User: The target is a putative addiction module antidote protein from Sphingomonadaceae.

Target sequence: MLHTGSTQSIQREFDDHEEIIVNYLDSSFETGDPAIIRHTLFQIARAHGMSELARDTGMAREALYRALGENGNPTLNTLLKVAHALGVRLAIKG

Starting minibinder: SEEEEELVEELLEEAMEIAEELAEKALEKVKEEGKPGPKMFEIEEGNVVVRIIVIADLDKDVFIQILFKNEKTKKILKVILIEIN

Model: All structures and binding effects discussed here are computational predictions, not measurements.

User: True or false: compared with the starting binder, K39->Y/L81->F changes predicted binding very little.

Model: False; predicted binding deteriorates, so the starting design remains the parent. On the binder's first strand, Y39 only grazes target I20, as the lysine does. On the fourth strand, F81 takes over the leucine's contact with target I36. The partners are unchanged, so the contacts don't explain the decline.

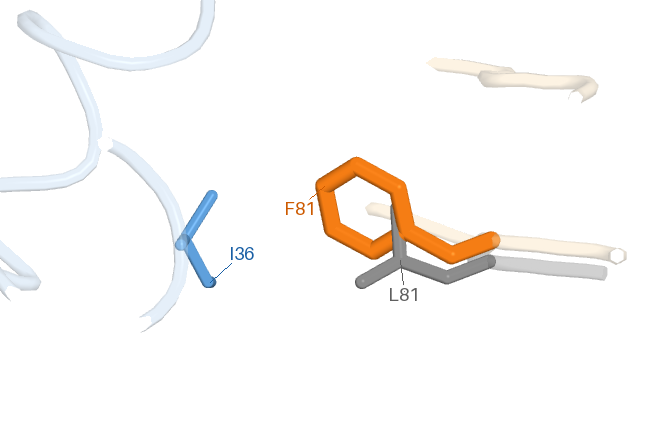
L81->F beside target I36, with the old side chain in gray, the new one in orange and the target in blue. Each close-up shows one of several predicted models, with close polar atoms joined by dashes; some don't hold up in repeat predictions, and the text doesn't count them.

User: Is K25->R/G46->N/D57->F an upgrade over the parent?

Model: Yes, it's a large predicted upgrade, and it becomes the parent. On the binder's second strand, D57 forms a salt bridge with target R46, whereas F57 lies against target Q43, R46 and A47, plausibly burying more of that helix. In the binder's helix, R25 turns a glancing contact with target E13 into a salt bridge. Loop position 46 has no steady contact either way. Binder Q65 also gains a hydrogen bond to target S28, and binder V79 meets target T31. No mutation can be credited alone.

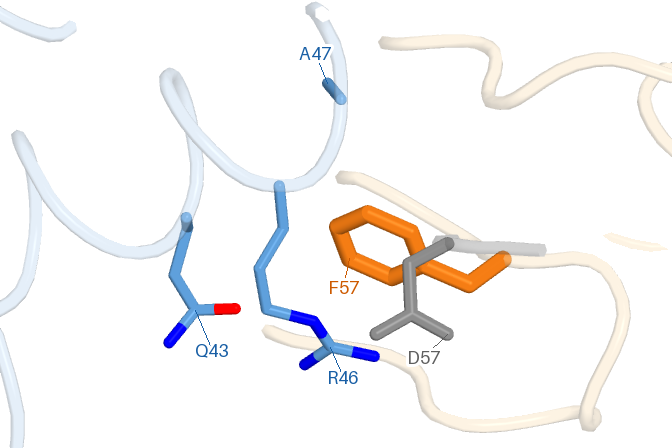
D57->F with target Q43, R46 and A47.

User: Would you keep the F41->W/E45->K variant or drop it?

Model: Either way; modelled binding hardly shifts, and the parent stays. On the binder's first strand, F41 rests against target Q11, R12 and E13. Tryptophan gives up R12 but adds a hydrogen bond to Q11, perhaps an even trade. Binder position 45 touches target S9 with either charge.

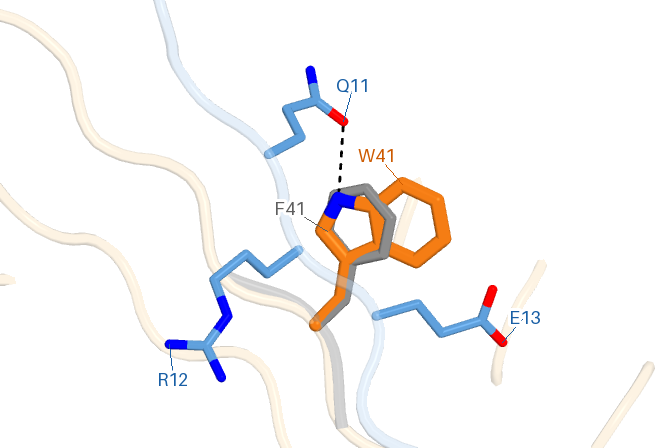
F41->W with target Q11, R12 and E13.

User: True or false: L67->F/I76->V makes little difference to predicted binding.

Model: False; predicted binding improves, and this is the new parent. On the binder's third strand, L67 contacts target S27, while F67 extends to E30 and T31 too. On the neighboring strand, the smaller V76 retains the contact with target E30. Binder R51 shifts a hydrogen bond from target S27 to the backbone of target N23, and binder Q65 picks up S27. The ring may cover this helical surface better, with valine making room, but the two mutations aren't separated.

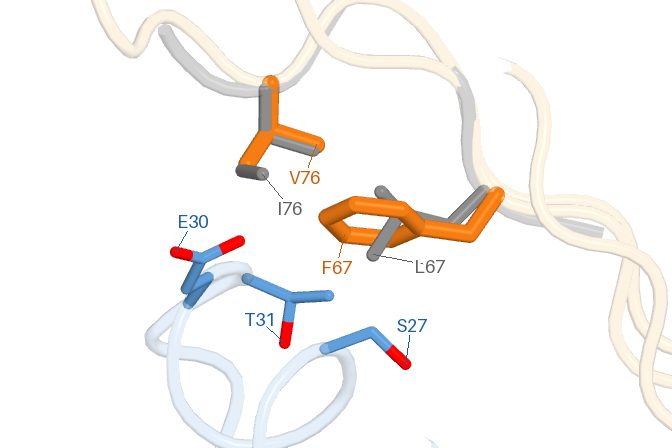
L67->F/I76->V with target S27, E30 and T31.

User: Does P38->K/F57->I/V76->N count as an upgrade?

Model: No, it's a predicted downgrade. On the binder's first strand, P38 sits against target H17, I20 and I21. Lysine loses H17 and adds hydrogen bonds to target D16. Binder I57 keeps target A47 but loses R46, and binder N76 touches target T31 instead of E30. The new polar bonds may not repay the cost of putting a charge beside a hydrophobic patch and shrinking residue 57.

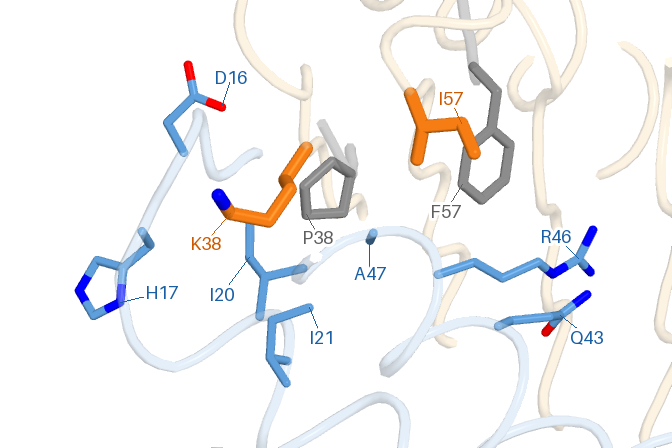
P38->K/F57->I with target D16, H17, I20, I21, R46 and A47.

User: Keep or drop L22->E/P36->F?

Model: Drop it; computed binding suffers. The binder's loop residue P36 leans on target A47, while phenylalanine finds no stable partner. In the binder's helix, E22 loses the leucine's faint contact with target E13. The links from binder R25 to target E13 and binder E14 to target Q11 also disappear, although binder K39 gains salt bridges. Repulsion near E13 or a less rigid loop could be responsible.

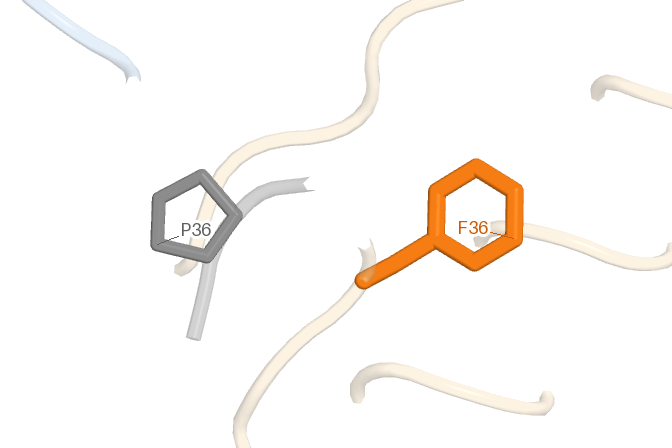
P36->F, with the old binder laid onto the new pose and no target residue close enough to draw.

User: True or false: P36->Y/F57->E leaves predicted binding much as it is.

Model: False; binding is predicted to weaken. Binder Y36 preserves the contact with target A47. Binder E57 replaces the ring's contacts with target R46 and A47 with a salt bridge to R46, while binder D61 loses its own bridge to that arginine. Together with the earlier aspartate, this suggests that nonpolar coverage suits position 57 better than charge pairing, though Y36 may contribute.

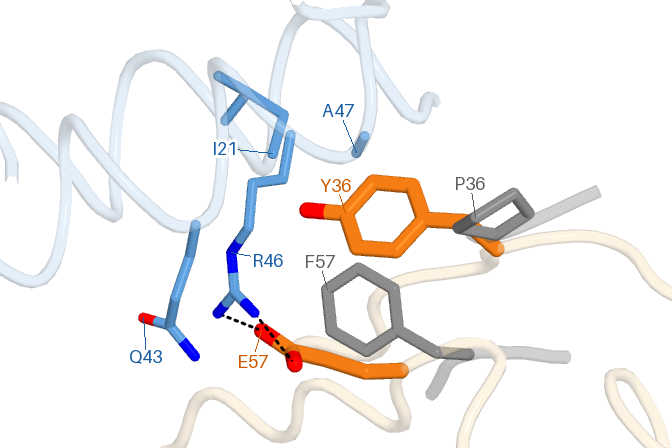
P36->Y/F57->E with target I21, Q43, R46 and A47.

User: Is P38->F/Q65->A a step up from the parent?

Model: Yes, it's a predicted upgrade, and both mutations carry forward. Binder F38 keeps the proline's contacts with target H17, I20 and I21 and also reaches A47, a largely nonpolar surface that should suit it. On the third strand, A65 still touches target Y24 but gives up the glutamine's hydrogen bonds to target S27 and S28. Binder R51 regains S27, and binder K39 forms salt bridges with target E13 and D15. Either mutation could drive the gain.

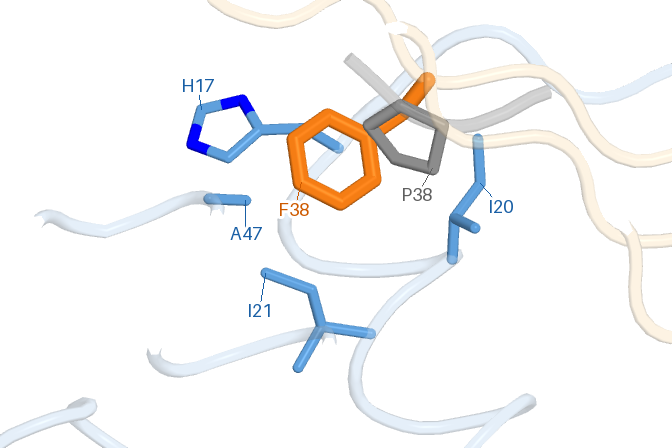
P38->F with target H17, I20, I21 and A47.

User: Would you keep R51->T/F57->T/E83->W?

Model: Drop it; expected binding suffers. On the binder's second strand, R51 hydrogen-bonds to target N23 and S27, and threonine seems too short to reach them. Binder T57 only skims target R46 and A47, where the ring makes full contact. On the fourth strand, W83 exchanges a salt bridge with target R46 for marginal contact with Q43 and R46. Every site loses something, so the blame may be shared.

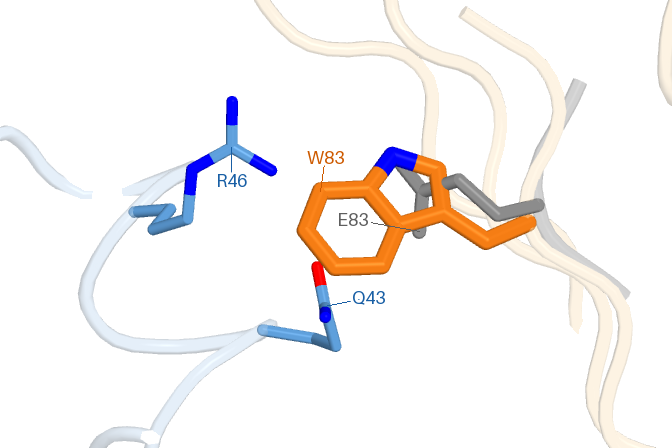
E83->W with target Q43 and R46.

User: True or false: F38->R/K69->N has little effect on modelled binding.

Model: False; modelled binding deteriorates. Binder R38 forms a salt bridge and hydrogen bonds with target D16 but abandons H17, I20, I21 and A47. On the third strand, N69 offers target E30 a hydrogen bond in place of the lysine's salt bridge. Both variants with a positive residue at binder position 38 engage D16 and fare worse, hinting that the hydrophobic patch matters more, though both carry other mutations.

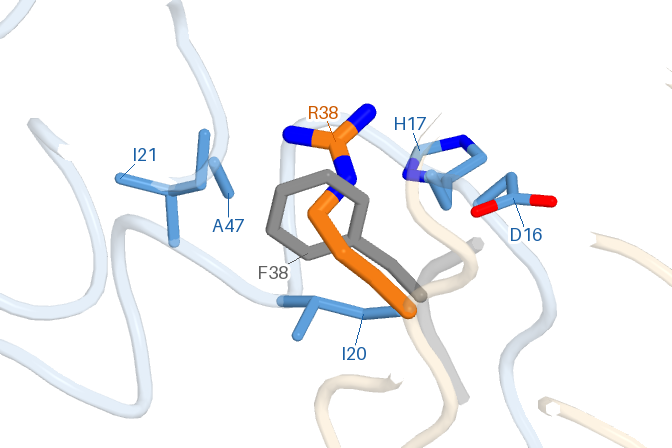
F38->R with target D16, H17, I20, I21 and A47.

User: Is G37->A/I80->V an upgrade?

Model: No, it's a sideways move in the predictions, so the parent stands. These positions, on the binder's first and fourth strands, make no lasting target contact before or after, which probably explains the indifference.

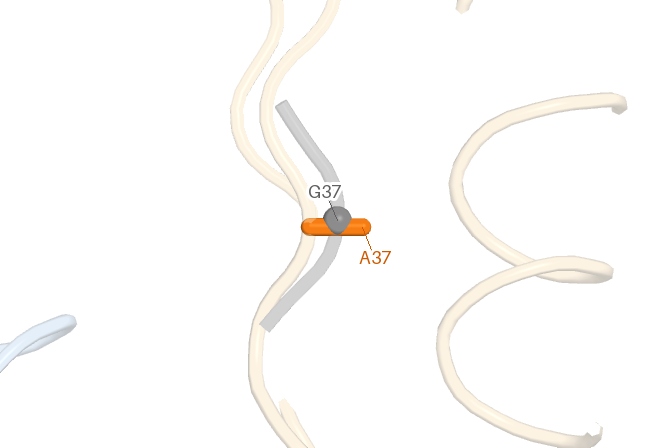
G37->A, with no target residue near enough to draw.

User: Should L22->F/I43->Y be kept or dropped?

Model: Either way; predicted binding holds level, and neither mutation carries forward. In the binder's helix, F22 goes from a faint contact with target E13 to resting on target L2 and E13. On the first strand, Y43 firms up a marginal contact with target Q11. Losses may offset this: binder E14 no longer bonds to Q11, and binder E42 leaves target F14.

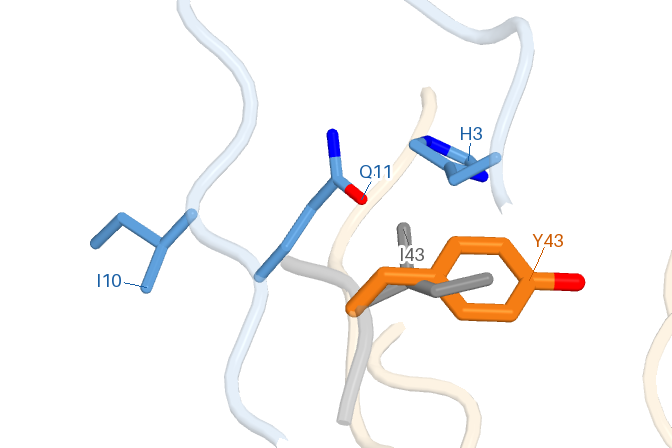
I43->Y with target H3, I10 and Q11.

User: True or false: D59->L/E83->D changes computed binding very little.

Model: True, and the parent is retained. The binder's loop residue D59 only brushes target R46, and leucine has no steady contact. Shortening binder E83 to aspartate removes its salt bridge with R46, leaving slight contact with target H39 and Q43. That bridge appears dispensable.

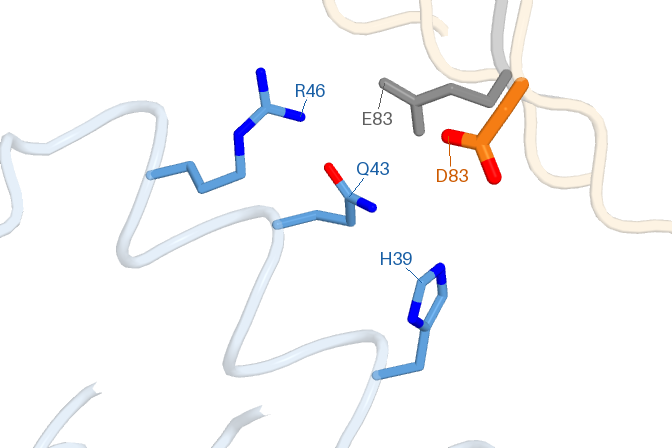
E83->D with target H39, Q43 and R46.

User: Does F38->V/F41->Q improve on the parent?

Model: No, it's predicted to be a sideways move. Binder V38 holds target H17 and I20 but not I21 or A47. Binder Q41 loses target R12, stays against E13 and hydrogen-bonds to Q11. A smaller hydrophobic residue seems sufficient at 38, so the ring's extra reach may not explain the earlier gain.

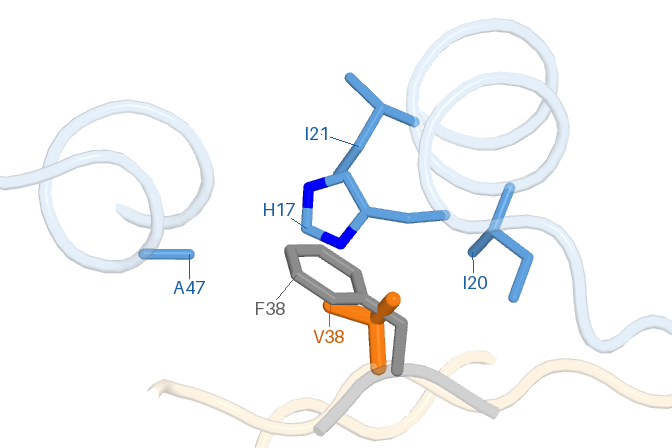
F38->V with target H17, I20, I21 and A47.

User: Would you keep or drop F38->I/I53->V?

Model: Either way; expected binding is about the same, and the parent stays. Like valine, binder I38 covers only target H17 and I20. On the second strand, V53 retains the isoleucine's contact with target Y24, although binder I55 and F63 lose theirs. Both sites remain hydrophobic, which may be why trimming is tolerated.

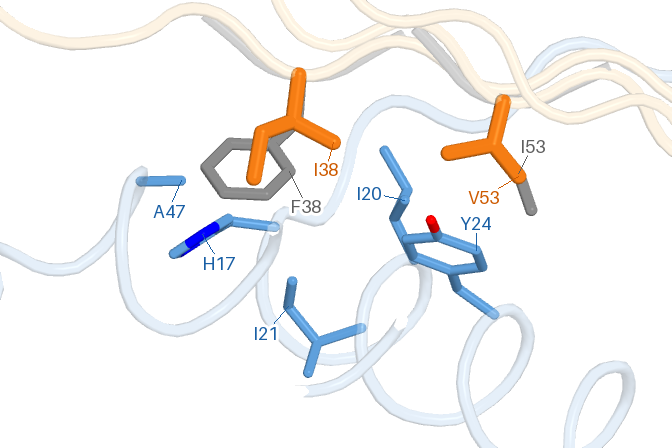
F38->I/I53->V with target H17, I20, I21, Y24 and A47.

User: True or false: F41->I/I55->V scarcely alters predicted binding.

Model: True, so the parent is unchanged. Binder I41 keeps target Q11 and E13 but loses R12. On the second strand, I55 lies against target Y24 and Q43, which valine only just reaches. New contacts from binder F38 to target I44 and binder E45 to target Q8 may compensate.

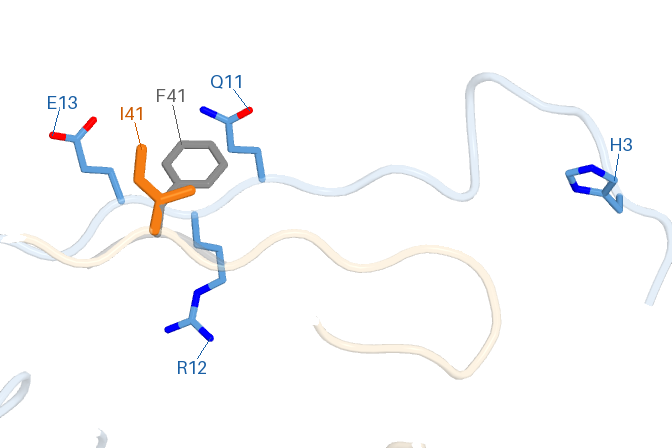
F41->I with target H3, Q11, R12 and E13.

User: Which design is best overall?

Model: The one carrying K25->R/P38->F/G46->N/D57->F/Q65->A/L67->F/I76->V. It is predicted to bind far better than the start, and its interface is modelled with confidence.

Final sequence: SEEEEELVEELLEEAMEIAEELAERALEKVKEEGKPGFKMFEIEENNVVVRIIVIAFLDKDVFIAIFFKNEKTKKVLKVILIEIN

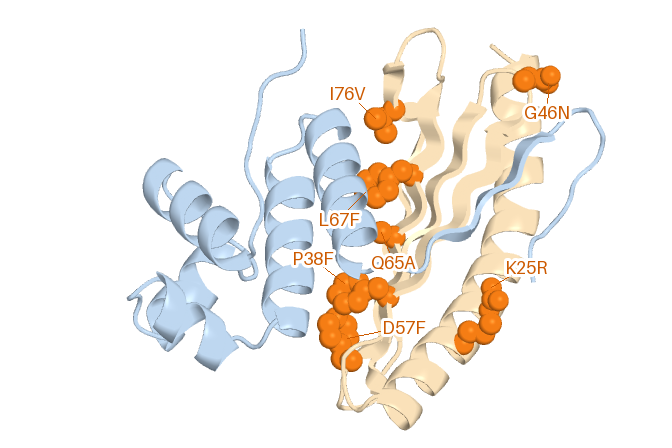
The final complex, with the target in pale blue, the binder in pale orange and side chains that differ from the start as orange spheres.

User: What does this target want from a binder?

Model: The predictions favor a sheet that pairs with the target's strand and lays hydrophobic side chains across its helices. Binder M40, E42 and E44 form backbone hydrogen bonds with target F14, R12 and I10, respectively.

On the sheet's face, they favor phenylalanine at 57 against target R46 and A47, phenylalanine at 67 with valine at 76 around target S27 to T31, and phenylalanine, valine or isoleucine at 38 against target H17 and I20. Binder I53, I55, F63 and the small A65 surround target Y24. Long, positive side chains supply polar contacts: binder R25 and K39 to target E13, binder R51 to target N23 and S27, and binder K69 to target E30. Binder position 41 accepts varied chemistry.

The predictions argue against a positive charge at binder position 38, an acidic or smaller residue at 57, shortening R51 or K69, and replacing P36 with an aromatic residue. Since every variant combines mutations, each of these preferences is an inference.